# Nanobody design against an IS402-like domain protein

The target was the insertion element IS402-like domain-containing protein from Lactobacillaceae.

Target sequence: MIGYPSDITRQQFELIRPDLEAVRQRTRPRQVDLYEIFNAVLYILRTGSQWRQLPHDFPKWQTAYGYFRRWSEPIDEVGHSQLDLILKKLSIKADYAWVVRHPLHSSF

Starting nanobody, numbered sequentially like the target: EVKLVESGGGLVQPGGSLRLSCAASGSISSLALVGWYRQTPGKQRDLVADISRDGITNYGDSVKGRFTISRDNTKNTVYLQMNSLKPEDTAVYYCYGVEAFTPSYWGQGTQVTVSS

Co-folded model of the target and the binder:
């Protein structure tokens, strides 16, 4: 399988990489590819699957779940998380229902 | 949209117990993560406990062994059993939930006061 419908491209990932890397990562395993982790999170969020059902061609579900929990921690007094902000940004750029809000040149 | 409503807070003596409930207006099975944070005045919200769709639980260090989170999908409710309560547990307890492509959901909060 080349990829999952839930995946974003590496180009799209670069738009949000700084936001993810800003999250405190005491438990980040060496050599983990945050792009692959984030796509695992998107898979779970989009499909509604249980974490243990994460397909094995993703990183280990325990690793992906650990990052997901860290990204879901509130970062402001309102209770928004970094993940909330990132998913909002991706809704605008990656969600098909939200594509019309992207720059016009992306409609080729 | 999911609406979360907490109940079960109140005043209790040290060493006592309370059970908080968080009822969801939508299906809690749509939430990838559901749980509880607590907040005291002037401080940020601290994780108390959370539970995944699969039932994977995590606890804040200060509550491990004393608090238990559970979920009941048929009742659309998440529970927090709080035992061996201490004055340090005094806070507003917020239910929260994470769903795809919407801001995290937060309840209005329920006050827990542990005092003799």
């Amino acid at each position: 399988m080349i990829g999952y419908p839930s995946d974003i491209t590496r180009q799209q990932f670069e738009l949000i990489r700084p936001d993810l890397e800003a999250v405190r990562q005491r438990t980040r395993p060496r050599q983990v590819d945050l792009y692959e982790i984030f796509n695992a999170v998107l898979y779970i969020l989009r499909t509604g699957s249980q974490w243990r059902q994460l397909p094995h061609d993703f990183p280990k579900w325990q690793t992906a779940y650990g990052y997901f929990r860290r990204w879901s921690e509130p970062i402001d007094e309102v209770g928004h998380s970094q993940l909330d902000l990132i998913l909002k940004k991706l809704s605008i750029k990656a969600d098909y229902a939200w594509v019309v809000r992207h720059p016009l040149h992306s409609s080729f | 949209e999911v609406k979360l409503v907490e109940s079960g807070g109140g005043l209790v003596q040290p060493g006592g117990s309370l059970r908080l409930s968080c009822a969801a207006s939508g299906s809690i099975s749509s939430l990838a993560l559901v749980g509880w944070y607590r907040q005291t005045p002037g401080k940020q919200r601290d994780l108390v406990a959370d539970i995944s769709r699969d039932g994977i639980t995590n606890y804040g260090d200060s509550v491990k062994g004393r608090f238990t989170i559970s979920r009941d999908n048929t009742k659309n409710t998440v529970y927090l059993q709080m035992n061996s309560l201490k004055p340090e547990d005094t806070a507003v307890y917020y239910c929260y939930g994470v769903e795809a492509f919407t801001p995290s959901y937060w309840g209005q909060g329920t006050q827990v006061t542990v005092s003799s």

All structures and binding effects here are model predictions, and experiments might show otherwise.

Mutant 1 carried S104T in CDR3, where the serine hydrogen-bonded to target D84 through both backbone and side chain. It outperformed the starting design in silico and became the current lead. Threonine retained the hydroxyl and both bonds, so the contacts did not explain the gain.

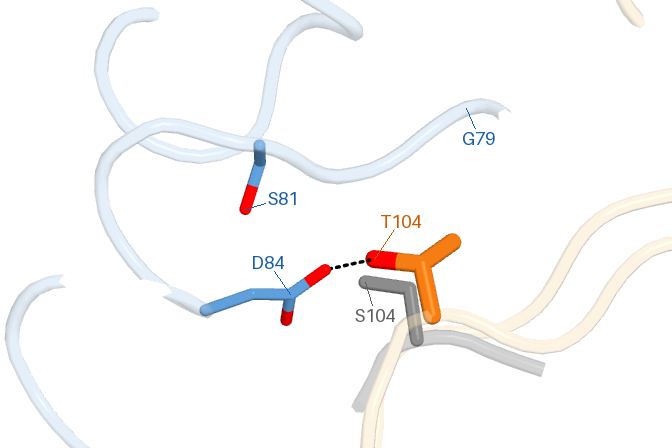
S104T near target S81 and D84, with the old side chain gray, the new one orange and target residues blue. Each close-up shows one of several predicted models, with close polar atoms joined by dashes; the text goes by what most predictions agree on, which may be fewer bonds.

Mutant 2 combined D50E+I56L+A100K. In CDR2, D50 formed a salt bridge with target R69 and I56 lay against target R52, W61 and Y65; A100 in CDR3 touched target L45. The calculation strongly disfavored the mutant and could not place it reliably. Longer or differently branched side chains may have fitted poorly, but no single change could be blamed.

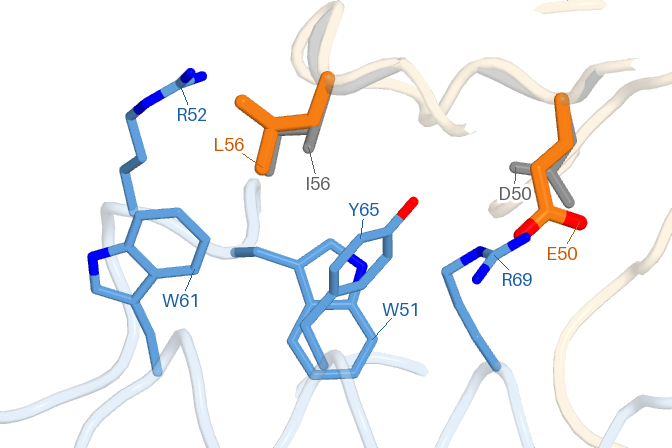
I56L and D50E overlaid on the lead's pose, with target R52, W61, Y65 and R69.

Mutant 3 was R53M+D54Y+T102R. R53 hydrogen-bonded to the target backbone at G48 and S49, D54 bonded to it at W51 and R52 and paired with the R52 charge, and T102 grazed target D84. This came out far behind in the prediction, with no dependable binding mode. Methionine and tyrosine probably could not replace that polar CDR2 network.

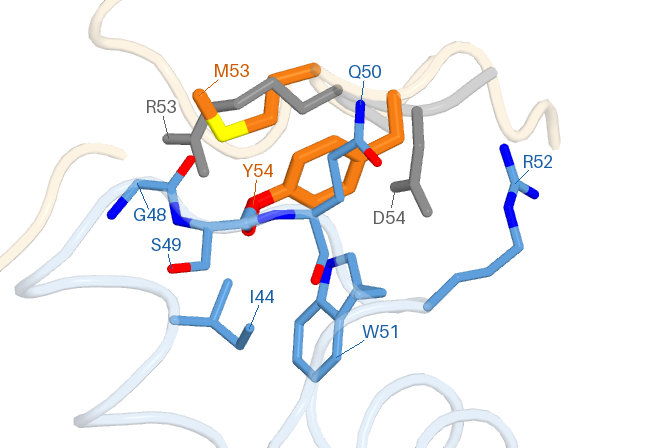
D54Y and R53M beside target G48, S49, W51 and R52.

Mutant 4 made A32H+P103N. A32 in CDR1 rested on target F68, while P103 only brushed target H80 and D84. It underperformed in silico. Histidine reached target I44 and L45 as well as F68, and asparagine hardly engaged D84. A polar ring may have suited that hydrophobic patch poorly, or losing proline may have loosened CDR3.

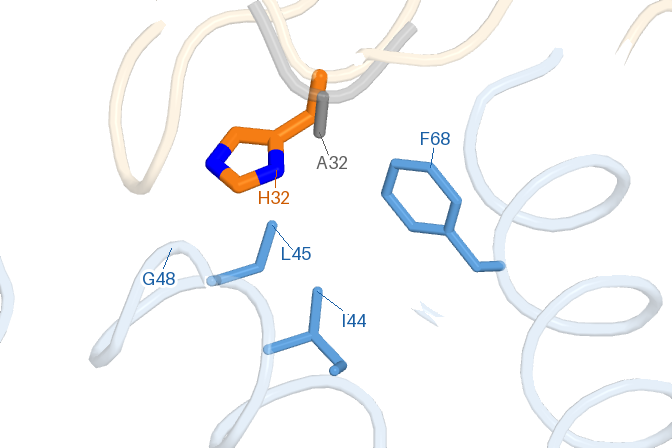
A32H with target I44, L45 and F68.

Mutant 5 paired R53S+V98I, altering the arginine bonded to the target's G48 and S49 backbone and a CDR3 valine touching target F68. It fell far behind in the prediction. The nanobody shifted, S53 barely reached the target loop, and F101 left target W98. Since I98 still met F68, the missing arginine bonds were the likelier cause.

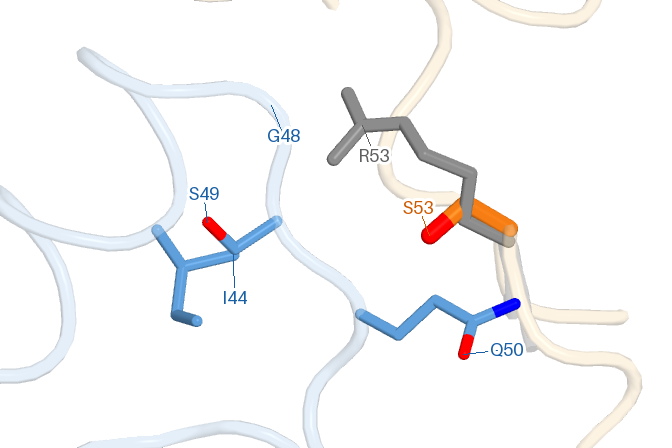
R53S near target G48, S49 and Q50.

Mutant 6 contained L33S+D50E+R53L. L33 in CDR1 sat against target Y65 and F68, D50 paired with target R69, and R53 held the target's G48 and S49 backbone. The mutant underperformed heavily in silico, and its placement was uncertain. Giving up a hydrophobic contact and arginine's hydrogen-bond donors while lengthening the acid was probably too disruptive.

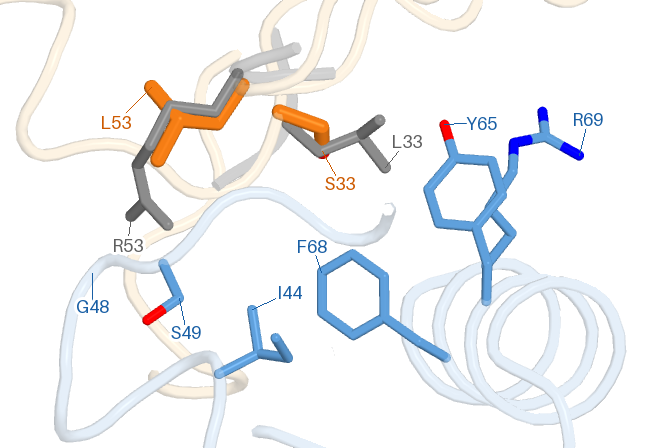
R53L and L33S overlaid on the lead's pose, with target G48, S49, Y65 and F68.

Mutant 7 introduced S52N+V98I, at residues touching target Y65 and F68, respectively. The calculation favored it, and it became the current lead. N52 added a hydrogen bond to Y65 and I98 stayed on F68, although A32 eased off F68 and I56 off Y65. The amide's reach to the tyrosine plausibly helped, but neither change was tested alone.

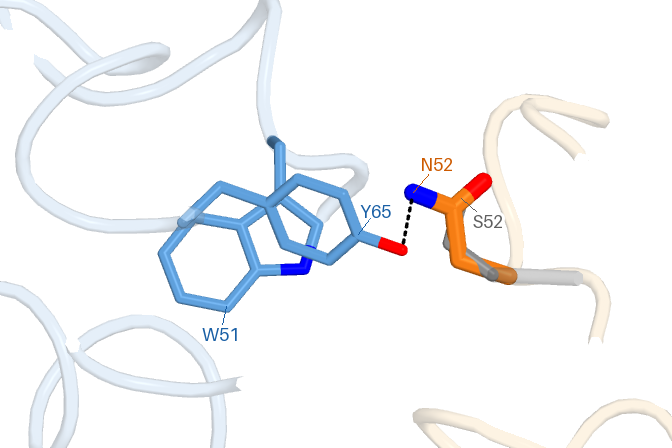
S52N with target W51 and Y65.

Mutant 8 was A32I+E99R+A100S. A32 now only skimmed target L45 and F68, E99 had no lasting target contact, and A100 lay on L45. It came out ahead in the prediction and took over as the current lead. I32 restored packing on F68, S100 hydrogen-bonded to the L45 backbone, and R99 remained unengaged. R53 bonded to the target's G48 backbone but no longer packed there. Better hydrophobic filling and the serine bond may both have contributed.

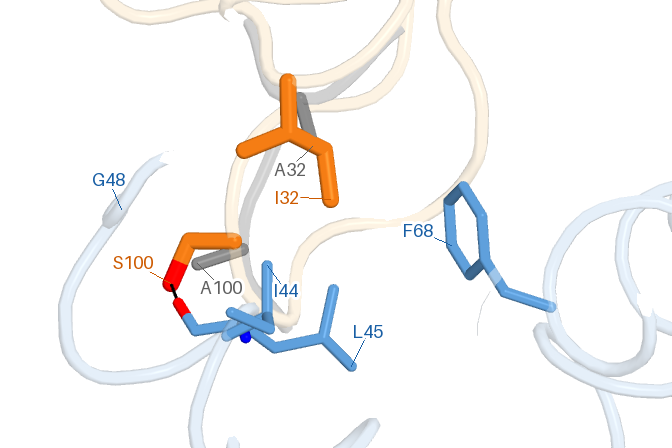
A32I and A100S with target L45, G48 and F68.

Mutant 9 tested I32L, at the isoleucine resting on target F68. It was about level in the prediction, so I32 stayed. Leucine leaned on target I44, L45 and G48 instead, suggesting that this patch offered an aliphatic side chain two comparable placements.

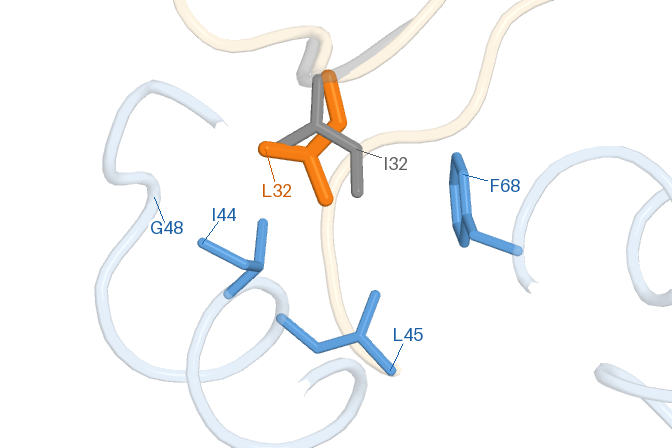
I32L among target I44, L45, G48 and F68.

Mutant 10 joined L33Y+D54S. L33 touched target F68, and D54 nestled against target Q50, W51 and R52 with backbone hydrogen bonds and a salt bridge. The calculation disfavored it by a wide margin. The nanobody bound differently in the model, with Y33 on target H80 and S54 just reaching target V78. Losing the acid, adding a bulky ring, or both may have dislodged it.

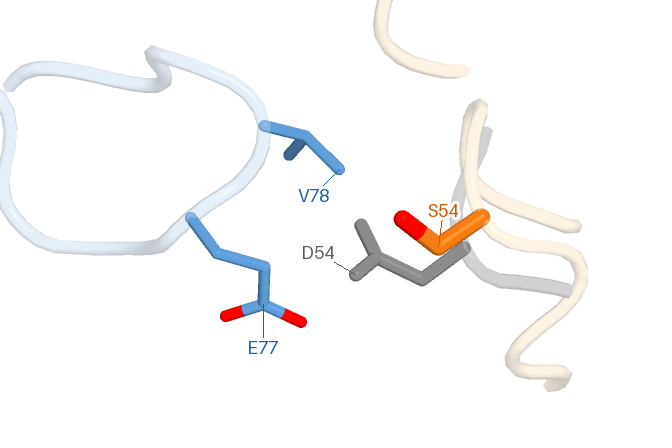
D54S near target E77 and V78, with the old binder overlaid on the new pose.

Mutant 11 changed CDR2 with D54T+I56P+N58Y. D54 bonded to target W51 and R52, I56 contacted target R52 and W61, and N58 hydrogen-bonded to target R69. It came out far behind in the prediction, without a trustworthy complex. Threonine could not form the salt bridge, and proline may have distorted the loop.

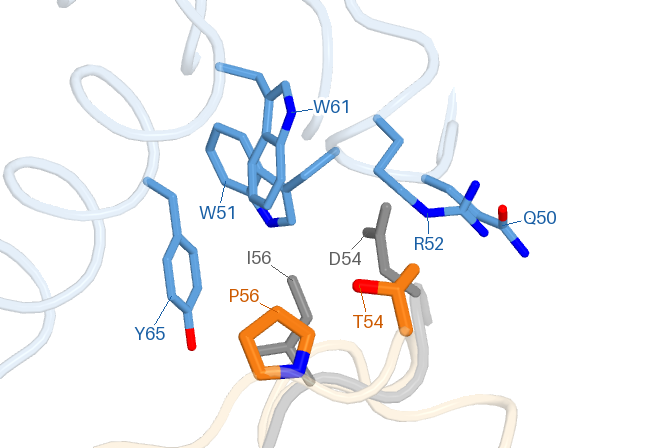
D54T and I56P with target W51, R52 and W61.

Mutant 12 altered CDR3 with I98F+F101V+T102S. I98 touched target F68, F101 sat among target L45, R46, L87, Y96, W98 and V99, and T102 grazed target D84 and H105. It greatly underperformed in silico. F98 added target L45 and L83, but V101 barely reached L87 and S102 stayed peripheral. Valine was probably too small for the space that the ring had filled.

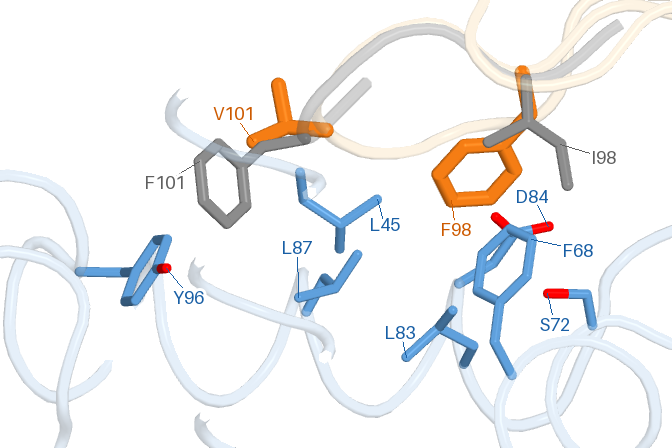
F101V and I98F with target L45, F68, L83, L87 and Y96.

Mutant 13 carried N58Q, lengthening the amide that hydrogen-bonded to target R69. The calculation showed no clear preference, and N58 was retained. Glutamine lay against R69 without that bond, and D54 lost its backbone bond to target R52. Neither bond seemed essential.

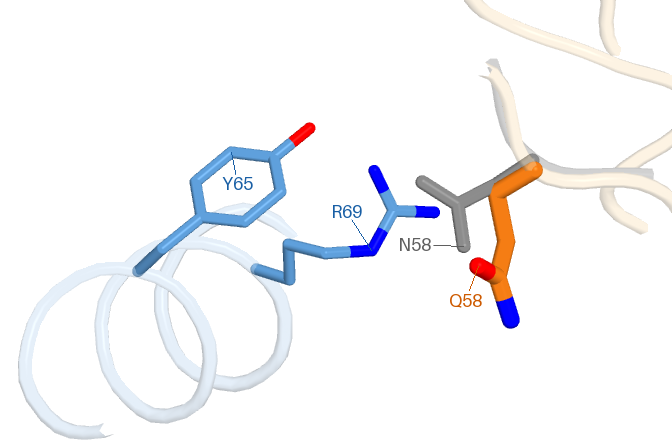
N58Q beside target Y65 and R69.

Mutant 14 combined S100V+T102D+T104K. S100 bonded to the target's L45 backbone, T102 brushed target D84 and H105, and T104 bonded to D84. It was strongly disfavored by the calculation. V100 moved against target R46, D102 made no steady contact, and K104 bonded to the target's S72 backbone rather than D84. F101 gained a backbone bond to L45 but lost packing on target L45, L87 and V99. Removing both hydroxyl anchors may have unseated CDR3.

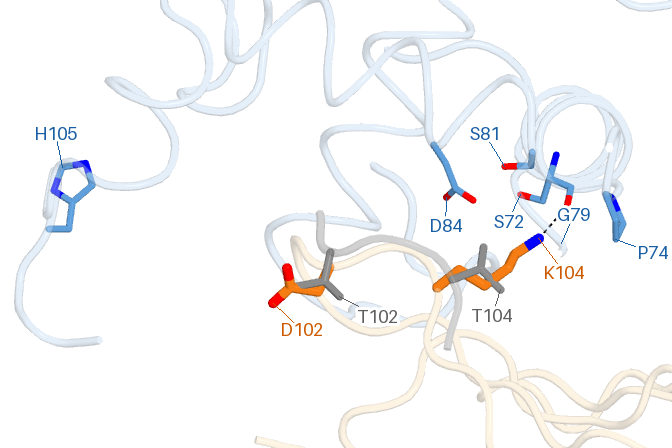
T104K and T102D with target S72, D84 and H105.

Mutant 15 was N52M+F101D+P103S. N52 touched target W51 and hydrogen-bonded to target Y65, F101 filled the site around target L87 and Y96, and P103 rested on target H105 and F108. The prediction put it far behind. The nanobody shifted, M52 packed on target W51, Y65 and F68 without the hydrogen bond, and D101 and S103 bonded to target K93. Even a new salt bridge there apparently could not make up for the lost aromatic packing and other contacts.

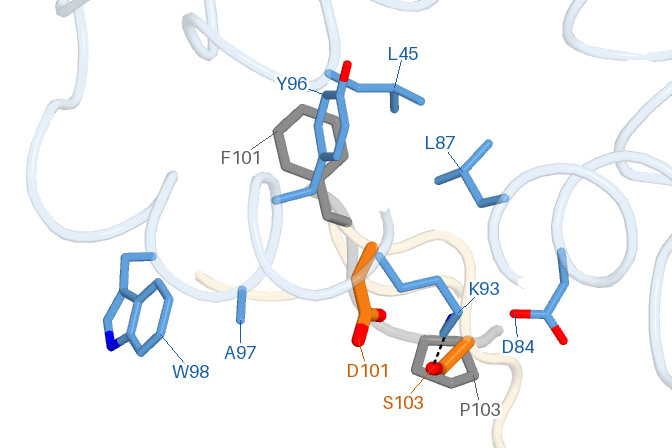
F101D and P103S with target L87, K93 and Y96.

Mutant 16 made L33M+R53K+P103V. L33 touched target F68, R53 hydrogen-bonded to target G48 and Q50, and P103 lay on target H105 and F108. It underperformed in silico. Lysine preserved both bonds, but M33 moved to target Y65, V103 moved to target D84 and L104, and F101 lost target L45, L87 and Y96. Proline may have helped hold the phenylalanine in place.

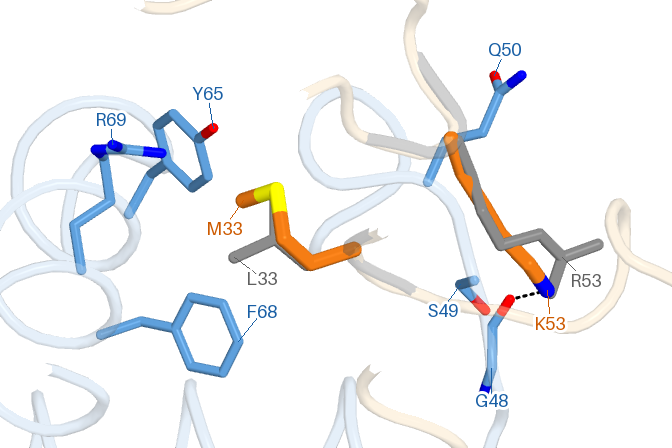
R53K and L33M with target G48, Q50, Y65 and F68.

Mutant 17 paired N52L+D54S, replacing the amide bonded to target Y65 and the acid bonded to target W51 and R52. It trailed far behind in the prediction, and no reliable arrangement emerged. Leucine's side chain cannot hydrogen-bond and serine has no charge, so CDR2 probably lost much of its hold.

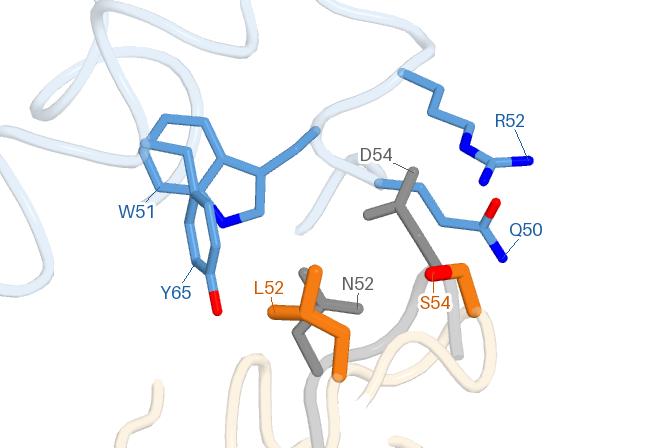
D54S and N52L with target W51, R52 and Y65.

Mutant 18 tested N58G, removing the side chain that packed on and bonded to target R69. It performed about the same in silico, and the current lead was kept. Glycine scarcely touched R69, suggesting that this side chain contributed little.

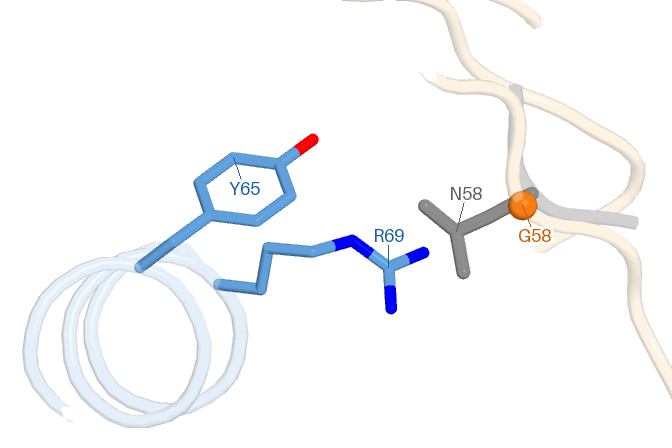
N58G near target Y65 and R69.

Mutant 19 contained I32V+D54G+I98M. Both isoleucines rested on target F68, and D54 bonded to target W51 and R52. The calculation heavily disfavored it and gave no credible placement. Loss of the carboxylate was a likely cause, though altered packing on F68 could have added to it.

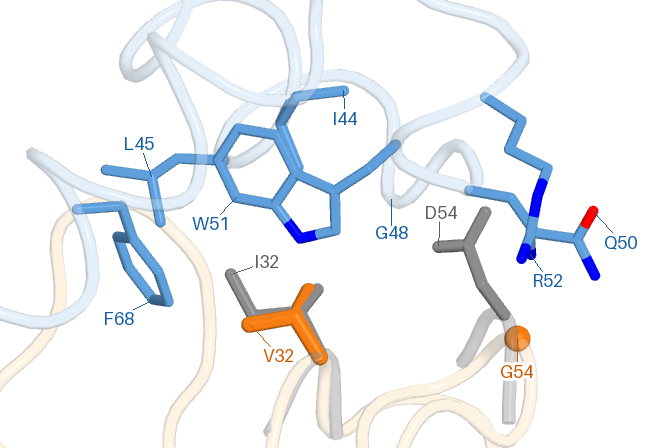
D54G and I32V overlaid on the lead's pose, with target W51, R52 and F68.

The best design was mutant 8, carrying A32I+S52N+V98I+E99R+A100S+S104T. It far outperformed the starting nanobody in silico, with a confidently modelled interface.

Final sequence: EVKLVESGGGLVQPGGSLRLSCAASGSISSLILVGWYRQTPGKQRDLVADINRDGITNYGDSVKGRFTISRDNTKNTVYLQMNSLKPEDTAVYYCYGIRSFTPTYWGQGTQVTVSS

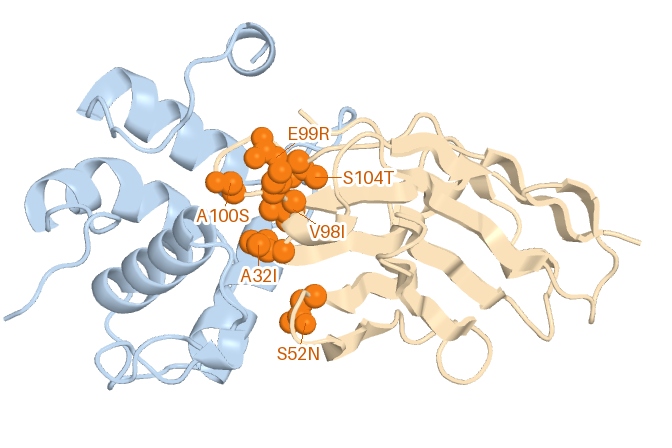
The final complex, with the target pale blue, the nanobody pale orange and side chains differing from the start as orange spheres.

The predictions favored a polar CDR2, with D54 against target W51 and R52, a long basic residue at 53 reaching the target's G48 backbone, N52 bonded to target Y65, and D50 paired with target R69. Around target F68 they favored aliphatic residues at nanobody positions 32, 33 and 98. In CDR3 they favored aromatic F101 among target L45, L87 and Y96, P103 nearby, and small hydroxyl side chains at 100 and 104 for the target's L45 backbone and D84. Framework Y37 and W106 packed on target P74 but were never varied, while position 58 was tolerant. Every mutant that replaced D50, R53, D54, F101 or P103 came out behind, so the predictions argued for leaving these alone, although each was only ever changed alongside other residues.